# A nanobody on the helical face of a DUF721 protein

The binder covers a mostly helical surface of a DUF721 domain-containing protein from Flavobacteriales. Leucine, isoleucine and methionine side chains give this surface a hydrophobic character, with lysine, glutamate and glutamine among them. At one side, a short turn between helices exposes backbone groups that can form hydrogen bonds.

Target sequence: MKRINETSSIKEVLNSFFNQKQINQGVVNSKIGIAWKKTAGNQLSKYTKDIYLKKNTLFIRVSNPMLKEEISYSKKKIIELINSELEKDIVEKIVLL

Starting nanobody sequence: QVQLVESGGGLVQAGGSLRLSCAASGSTSRILNRGWYRQAPGKQRELVAAILLGRTIIYADSVKGRFTLSRDNAKNTVYLQMNSLKPEDTAVYYCNVTGLGDYWGQGTQVTVSS

Folding the sequences together gives this model.
């Protein structure tokens, strides 16, 4: 375990925090497509035009209005399943585009 | 984990009916989509019918009007009622669920003789 000296420059502490946050977001963003495919399956994935995570909000663009409405009723379940697949409680909210 | 048990396949004459069942066990509260696919010899596996997001039912064009997908949530089971069967419906039928992972049954053979 690497110990950071308390008298270390504020820049070093901020850079360490910033880099760690960037790496986590990069890993989560690269996994979103995989997790969605596994969660949504082939058919729902075909109707998904775009999916991405921005902070703690998952944005989903769906081409079929009926499925868009059905997703709105399943947001809590989708959040639970996506977070389980990501092995991290990152997604807090879903916005349908 | 989810385990799927398929039943109801068999041999039937053209014009006849069969009812397939797929019972799910394990982490079933995490199932988002459920459906049936089929694969005939030498062909790719194709969608037959699916329930998406627990509400929206879709059918392949080739089975619309003849097949009906239904469910019994208390038994964690989906059913595929297949009426007016044709020889081209002959295939191995697979149950599929998605949600927490992507799971497939072992398949059940449906053979429709002319």
């Amino acid at each position: 375990m690497k110990r950071i000296n308390e008298t270390s420059s504020i820049k070093e502490v901020l850079n360490s925090f910033f880099n760690q946050k960037q790496i986590n977001q990069g890993v989560v963003n690269s996994k979103i497509g995989i997790a969605w495919k596994k969660t949504a399956g082939n058919q729902l994935s075909k109707y998904t035009k775009d999916i991405y995570l921005k902070k703690n909000t998952l944005f989903i663009r769906v081409s079929n209005p009926m499925l868009k409405e059905e997703i709105s009723y399943s947001k809590k379940k989708i959040i639970e399943l996506i977070n389980s697949e990501l092995e991290k409680d990152i997604v807090e909210k879903i916005v349908l585009l | 984990q989810v385990q799927l048990v398929e039943s109801g396949g068999g041999l039937v004459q053209a014009g006849g009916s069969l009812r397939l069942s797929c019972a799910a066990s394990g982490s079933t509260s995490r199932i988002l989509n459920r459906g049936w696919y089929r694969q005939a010899p030498g062909k790719q596996r194709e969608l037959v019918a699916a329930i998406l997001l627990g509400r929206t039912i879709i059918y392949a064009d080739s089975v619309k009007g003849r097949f009906t997908l239904s469910r019994d949530n208390a038994k964690n089971t989906v059913y595929l009622q297949m009426n007016s069967l044709k020889p081209e419906d002959t295939a191995v039928y697979y149950c599929n669920v998605t949600g927490l992972g992507d799971y497939w049954g072992q398949g059940t053979q449906v053979t429709v003789s002319s």

Residues are numbered sequentially along each chain, without an antibody numbering scheme. All structures here are computed, so every effect on binding is a prediction and none is a measurement.

In the starting model, the binder's CDR1 lies against target Lys77 and Leu81, and its CDR2 covers the region around target Leu67, Glu70 and Ile71. CDR3 meets the turn at target Thr39 and Gly41, while the framework touches target Gln43. Each step makes one or more replacements in the best design so far and is compared with that design.

## CDR3 beside the target's turn

Step 1 makes the replacement L100I, and predicted affinity is about the same. Binder Leu100 only grazes target Leu81 and Ser84, and isoleucine does likewise. Moving the branch point of a side chain probably matters little when so little of it meets the target. The starting design stays in place.

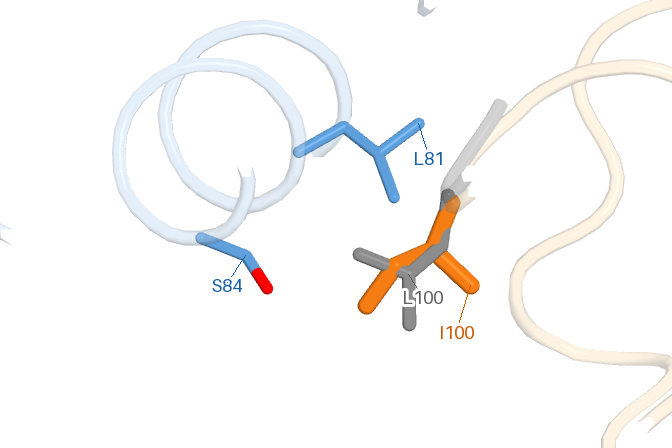
L100I near target Leu81 and Ser84, with the old side chain in gray, the new one in orange and target residues in blue. Dashes in these pictures mark polar contacts in a single prediction; the description keeps to bonds found in a majority of the models.

Step 2, T98N/G99L, also leaves predicted affinity essentially unchanged. Binder Thr98 and Gly99 both hydrogen-bond to target Thr39, with Gly99 pairing backbone to backbone. Asn98 bonds to the backbone of target Lys38 instead and stays against Gly41, while Leu99 gives up the Thr39 bonds and merely brushes Leu81. Further along the binder, Leu100 settles against target Leu81 and Gly101 forms a backbone bond with target Lys38. The loop appears to trade one set of contacts for a comparable one, and the pair is not kept.

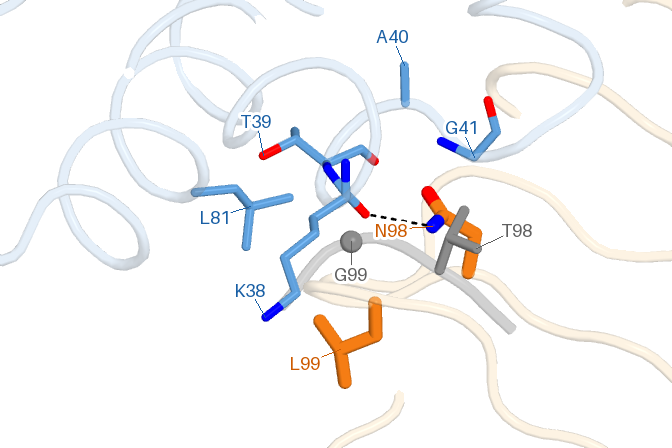
T98N/G99L beside target Lys38, Thr39, Ala40, Gly41 and Leu81.

## CDR1 and CDR2 on the helices

With L32Q in step 3, predicted affinity is lower. Binder Leu32 nestles among target Thr39, Lys77, Ile78 and Leu81, where even the threonine and lysine offer nonpolar carbon. The glutamine variant cannot be placed reliably on the target, so its contacts are unknown. A plausible reason for the loss is that a polar amide sheds water poorly in such a hydrophobic spot. Leucine stays.

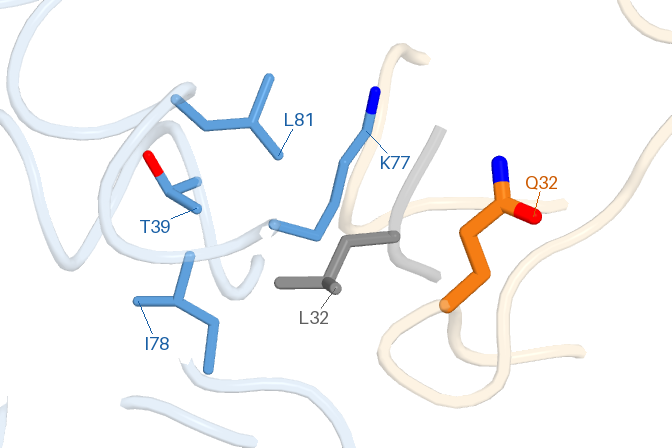
L32Q among target Thr39, Lys77, Ile78 and Leu81.

Step 4 tries N33E, with no appreciable change in predicted affinity. Binder Asn33 hydrogen-bonds to the backbone of target Ala40. Glutamate lies along target Gly41, Asn42 and Gln43 and bonds to the backbone of the last two, a natural arrangement for a carboxylate near exposed amide groups. However, binder Ile31 loses its bond to target Lys77, and binder Thr98 and Gly99 lose theirs to the Thr39 backbone. The gains and losses seem to cancel, and the replacement is set aside.

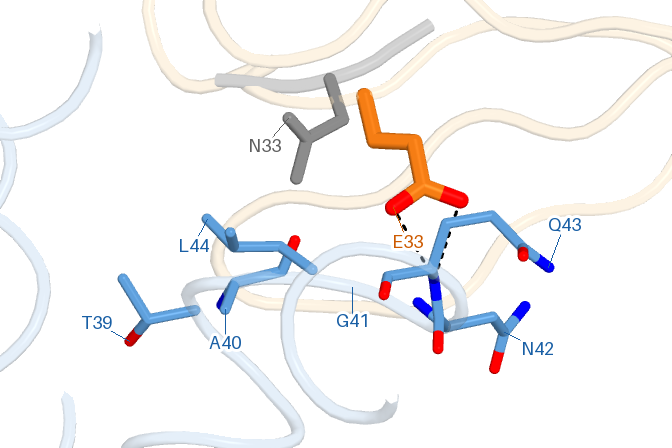
N33E along the target stretch from Thr39 to Leu44.

L53R, in step 5, lowers predicted affinity. Binder Leu53 in CDR2 rests against target Leu44, Glu70 and Ile71, and the model finds no dependable placement for the arginine variant. Although Glu70 could in principle pair with an arginine, it already forms a salt bridge with binder Arg55. The likelier effect is that a long, charged side chain disrupts a hydrophobic fit. Leu53 is retained.

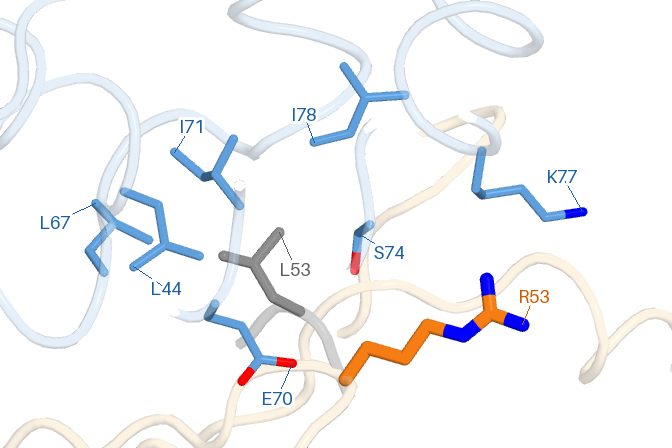
L53R with target Leu44, Leu67, Glu70, Ile71, Ser74, Lys77 and Ile78.

Step 6 combines L32Q/T98K, and predicted affinity is again lower than for the starting design. The binding arrangement is too uncertain to show what becomes of Leu32's hydrophobic site or Thr98's bond to the target backbone. Since L32Q is unfavorable by itself, this result says little about lysine at position 98. Neither replacement goes forward.

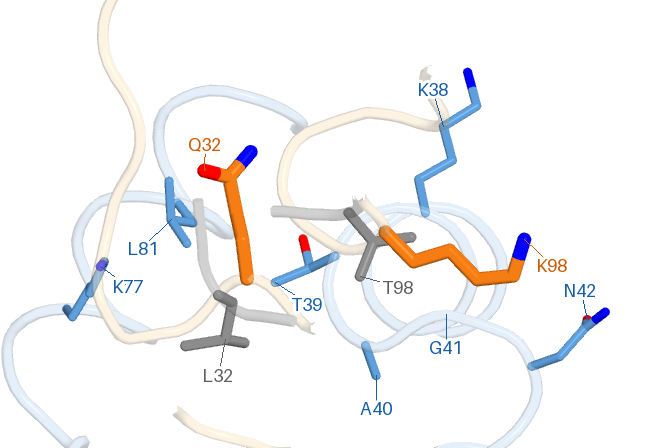
L32Q/T98K laid onto the earlier design's pose, near target Lys38 to Asn42, Lys77 and Leu81.

For S29A in step 7, predicted affinity holds roughly level. Binder Ser29 hydrogen-bonds to target Lys77 through its backbone, and alanine makes the same bond. The serine hydroxyl therefore looks dispensable, as is often the case when a contact uses only main-chain atoms. With nothing gained, serine remains.

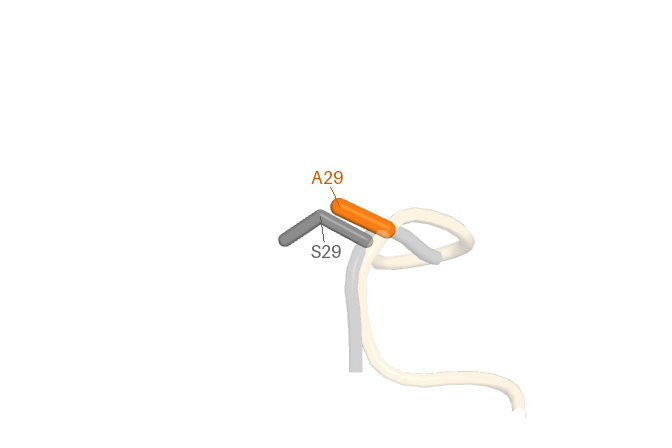
S29A, with no target residue close enough to be drawn.

Step 8 introduces L32M/N33G, and the predicted affinity is comparable to that of the starting design. Met32 still touches target Thr39 and Leu81, but no longer Lys77 or Ile78. Gly33 has no lasting contact in place of the asparagine's bond to target Ala40, and binder Thr98 loses its bond to Thr39. Meanwhile binder Leu100 comes to rest on target Leu81, which may compensate. The pair is not kept, but it suggests that another hydrophobic residue can serve at position 32 and that the Asn33 bond is not essential.

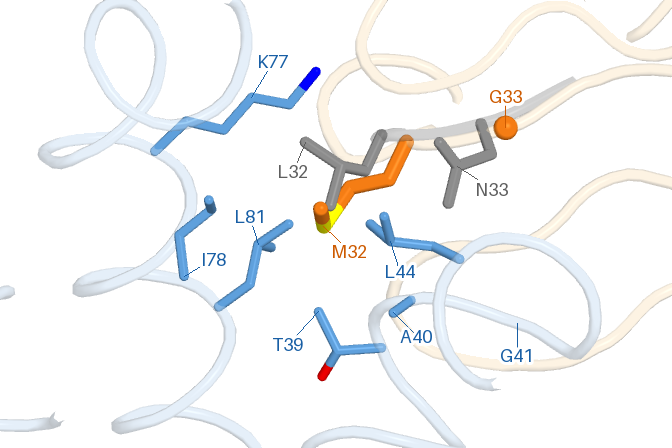
L32M/N33G near target Thr39, Ala40, Gly41, Leu44, Lys77, Ile78 and Leu81.

Step 9 makes the replacement T56I, and predicted affinity is higher. Binder Thr56 touches only target Leu67, whereas isoleucine reaches Met66 and Glu70 as well. Both side chains branch at the beta carbon, but isoleucine has an ethyl group where threonine has a hydroxyl. That extra nonpolar surface probably suits the methionine and leucine on this helix. The T56I variant becomes the best design so far.

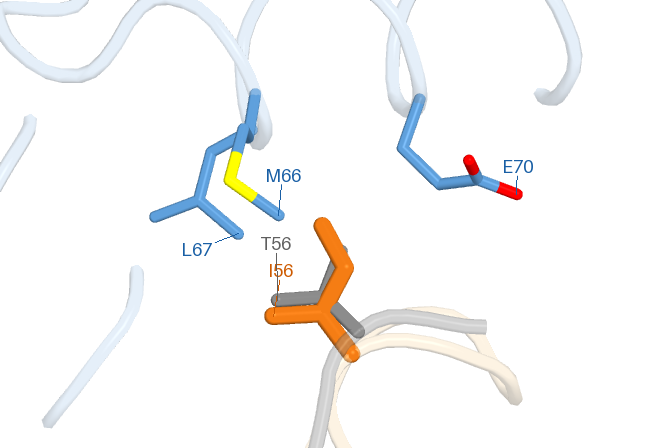
T56I against target Met66, Leu67 and Glu70.

## CDR1 and CDR3 around Thr39 and Leu81

Predicted affinity is higher with N33S/R34M in step 10. Ser33 only skims target Ala40, where asparagine made a hydrogen bond, and neither arginine nor methionine at binder position 34 has a persistent target contact. The contact gained is elsewhere, between binder Leu100 and target Leu81. It also appears in steps 2 and 8 without a benefit, so the contacts do not fully explain this result. An indirect effect on the binder's loops is possible, and neither replacement can be credited alone. Both join Ile56 in the best design so far.

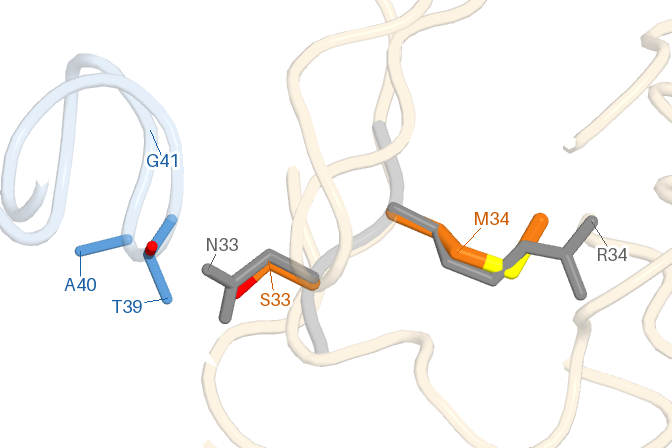
N33S/R34M near target Thr39, Ala40 and Gly41.

Step 11 tests L32I/T98S, which gives lower predicted affinity. Ile32 keeps target Lys77 and Leu81 but exchanges Thr39 for Ala40. Binder Thr98 had bonded to the Thr39 backbone and pressed against Ala40 and Gly41, while serine only hovers along the stretch from Lys38 to Asn42. Binder Leu100 also slips off target Leu81. The altered branching at 32 and the missing methyl at 98 could each loosen the fit, and their effects cannot be separated. Both are dropped.

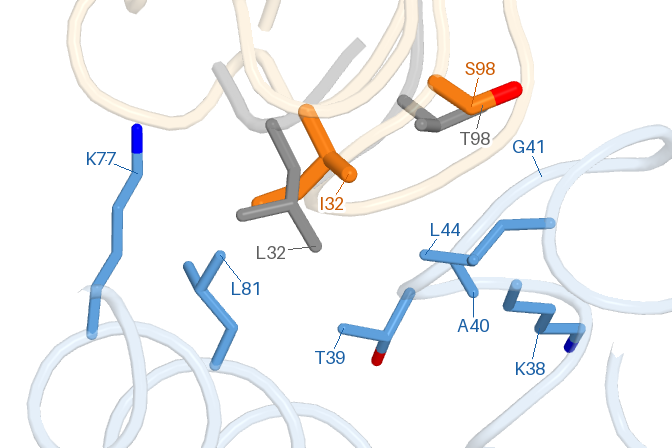
L32I/T98S with target Lys38 to Gly41, Leu44, Lys77 and Leu81.

In step 12, L32P makes predicted affinity far lower. Binder Leu32 had been lodged against target Thr39, Lys77 and Leu81, and the proline variant yields no trustworthy model of the complex. Proline is nonpolar, but its ring has little reach and constrains the backbone. It may both vacate the site and distort the neighboring part of CDR1 that bonds to Lys77. Leucine is kept.

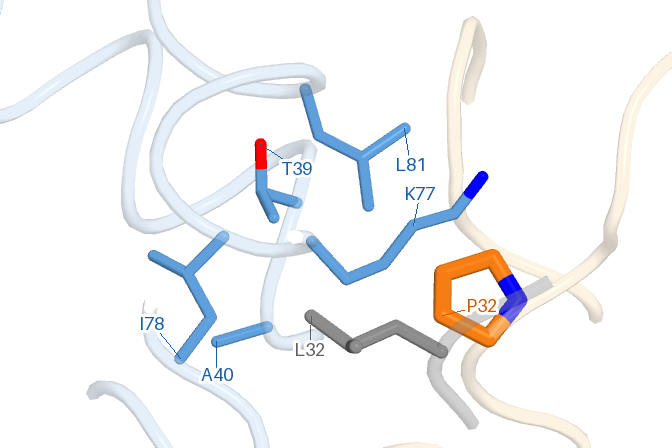
L32P beside target Thr39, Ala40, Lys77, Ile78 and Leu81.

Step 13, L100G, makes little difference to predicted affinity. Removing the binder's leucine side chain leaves only glancing contact with target Leu81 and Glu85, and binder Thr98 and Gly99 lose their bonds to the Thr39 backbone. The contacts do not explain why these losses cost so little. Together with step 1, the result suggests that position 100 is permissive, although the design keeps Leu100.

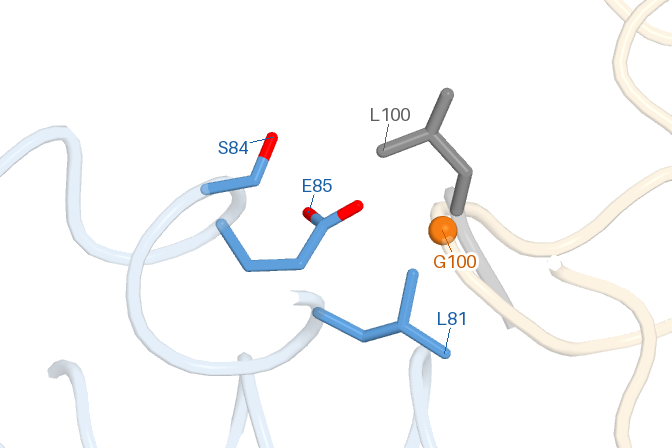
L100G near target Leu81, Ser84 and Glu85.

G99H follows in step 14, and predicted affinity is much lower. Binder Gly99 pairs with the backbone of target Thr39, but histidine makes no stable target contact, and Thr98 loses its Thr39 bond too. Binder Gly101 gains a backbone bond with target Lys38. Step 2 shows a similar shift at no apparent cost, so the lost bonds alone cannot account for the drop. A rigid, polar ring may fit here less easily than leucine does alongside Asn98. Glycine stays.

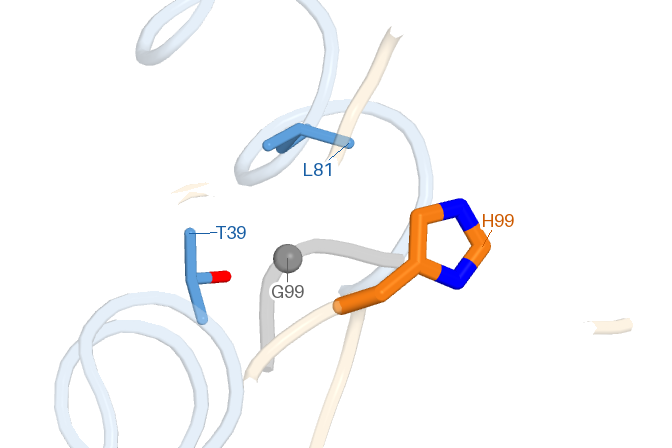
G99H next to target Thr39 and Leu81.

## The CDR2 patch at Met66 and Leu67

Step 15 applies I56T/L100V, and predicted affinity comes out lower. Back at threonine, binder position 56 loses target Met66 and Glu70 and touches only Leu67. Val100 rests on target Leu81 as leucine did. Because this undoes the replacement isolated in step 9, and position 100 tolerates other changes, the loss of Ile56 is the likely cause. The pair is discarded.

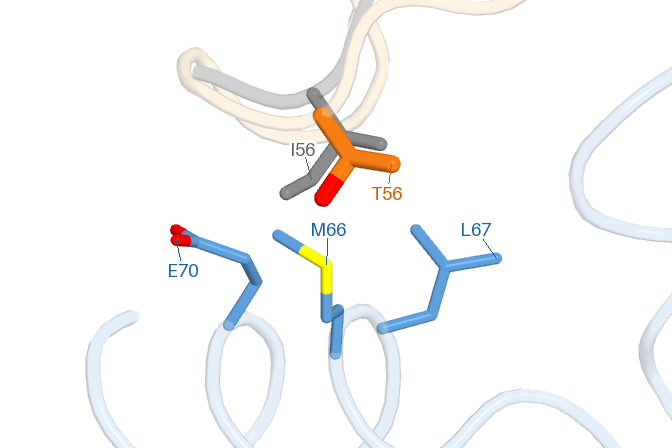
I56T beside target Met66, Leu67 and Glu70.

With L32V/I56Y in step 16, predicted affinity is about unchanged. The shorter Val32 touches target Thr39 and Ala40 but loses Lys77 and Leu81. Tyr56 keeps target Met66 and Leu67, gives up Glu70, and both touches and hydrogen-bonds to Asn64. Binder Leu52 and Ile58 gain contact with target Tyr47, while binder Thr98 and Gly99 lose their bonds to Thr39. A fuller CDR2 contact may offset a poorer fit around CDR1 and CDR3, but neither replacement is tested alone. The best design so far is unchanged.

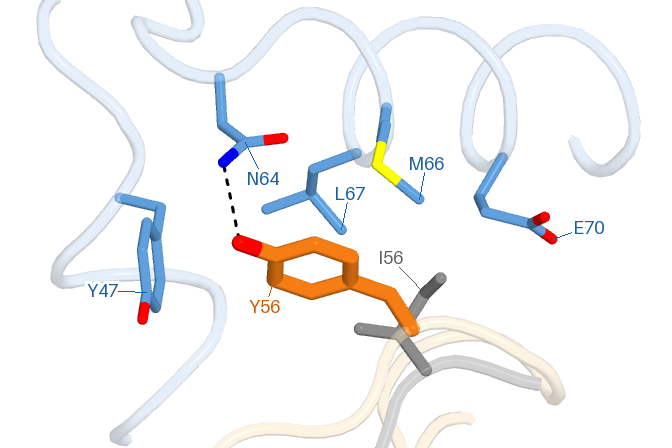
I56Y with target Tyr47, Asn64, Met66, Leu67 and Glu70.

## CDR3 near Lys38 and Thr39

Step 17 brings in D102P, and predicted affinity is higher. Aspartate and proline at this binder position both make only marginal contact with target Lys38, so the contacts do not explain the gain. Proline may steady CDR3 in a suitable shape, or removing the negative charge may help. Pro102 is carried forward in the best design so far.

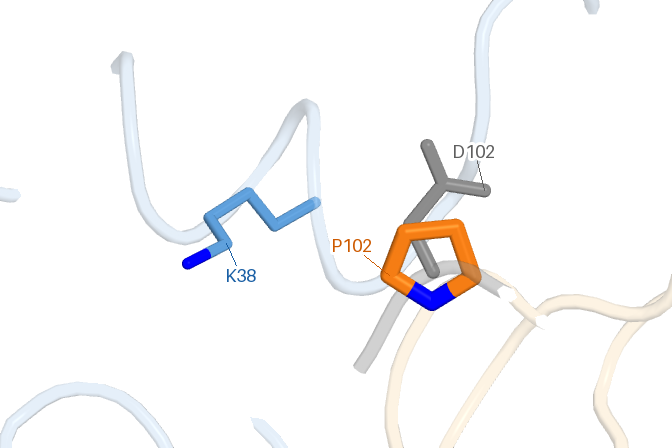
D102P near target Lys38.

Step 18 tries G99P, for which predicted affinity is lower. Pro99 leans against target Thr39 and Leu81, but the glycine's backbone bond to Thr39 is gone. Binder Thr98, which by now bonds to the backbone of target Ala40, loses that bond as well. Proline lacks an amide hydrogen and restricts the backbone, so it probably hinders the loop from following the turn, and its new nonpolar contacts do not make up for that. Gly99 remains.

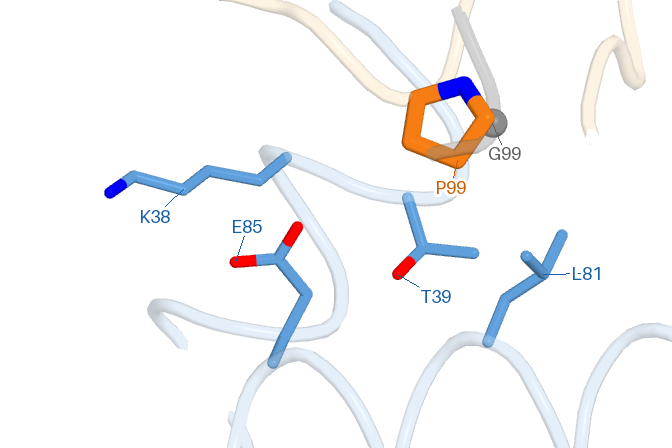
G99P among target Lys38, Thr39, Leu81 and Glu85.

## The assembled interface

The best design overall is the one from step 17, carrying N33S/R34M/T56I/D102P. Its predicted affinity is far higher than that of the starting design, and the modeled interface is moderately confident.

Final nanobody sequence: QVQLVESGGGLVQAGGSLRLSCAASGSTSRILSMGWYRQAPGKQRELVAAILLGRIIIYADSVKGRFTLSRDNAKNTVYLQMNSLKPEDTAVYYCNVTGLGPYWGQGTQVTVSS

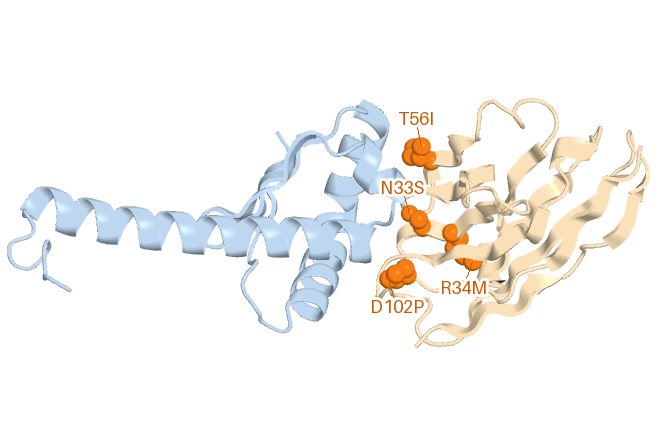
The whole final complex, with the target in pale blue, the binder in pale orange and the side chains that differ from the start as orange spheres.

The predictions favor hydrophobic side chains at the binder's main points of contact with the helices. Leu32 fits among target Thr39, Lys77, Ile78 and Leu81, Leu53 covers target Leu44 and Ile71, and Ile56 spans target Met66, Leu67 and Glu70. Methionine or valine at 32 and tyrosine at 56 are tolerated in combination with other replacements, without a net gain.

Polar contacts surround these sites. The backbones of binder Ser29 and Ile31 bond to target Lys77, binder Arg55 pairs with target Glu70, and framework Tyr37 bonds to target Gln43, though the last two pairings are untested by replacement. At the target's turn, the models favor keeping binder Thr98 and Gly99, which bond to the backbone of Ala40 and Thr39. They also favor Pro102 and the Ser33/Met34 pair, for reasons that appear indirect, while positions 29 and 100 allow some latitude.

The predictions argue against glutamine or proline at binder position 32, arginine at 53, a return to threonine at 56, and histidine or proline at 99. On this surface they favor well-fitted nonpolar side chains on the helices, with a CDR3 that can lie close along the turn.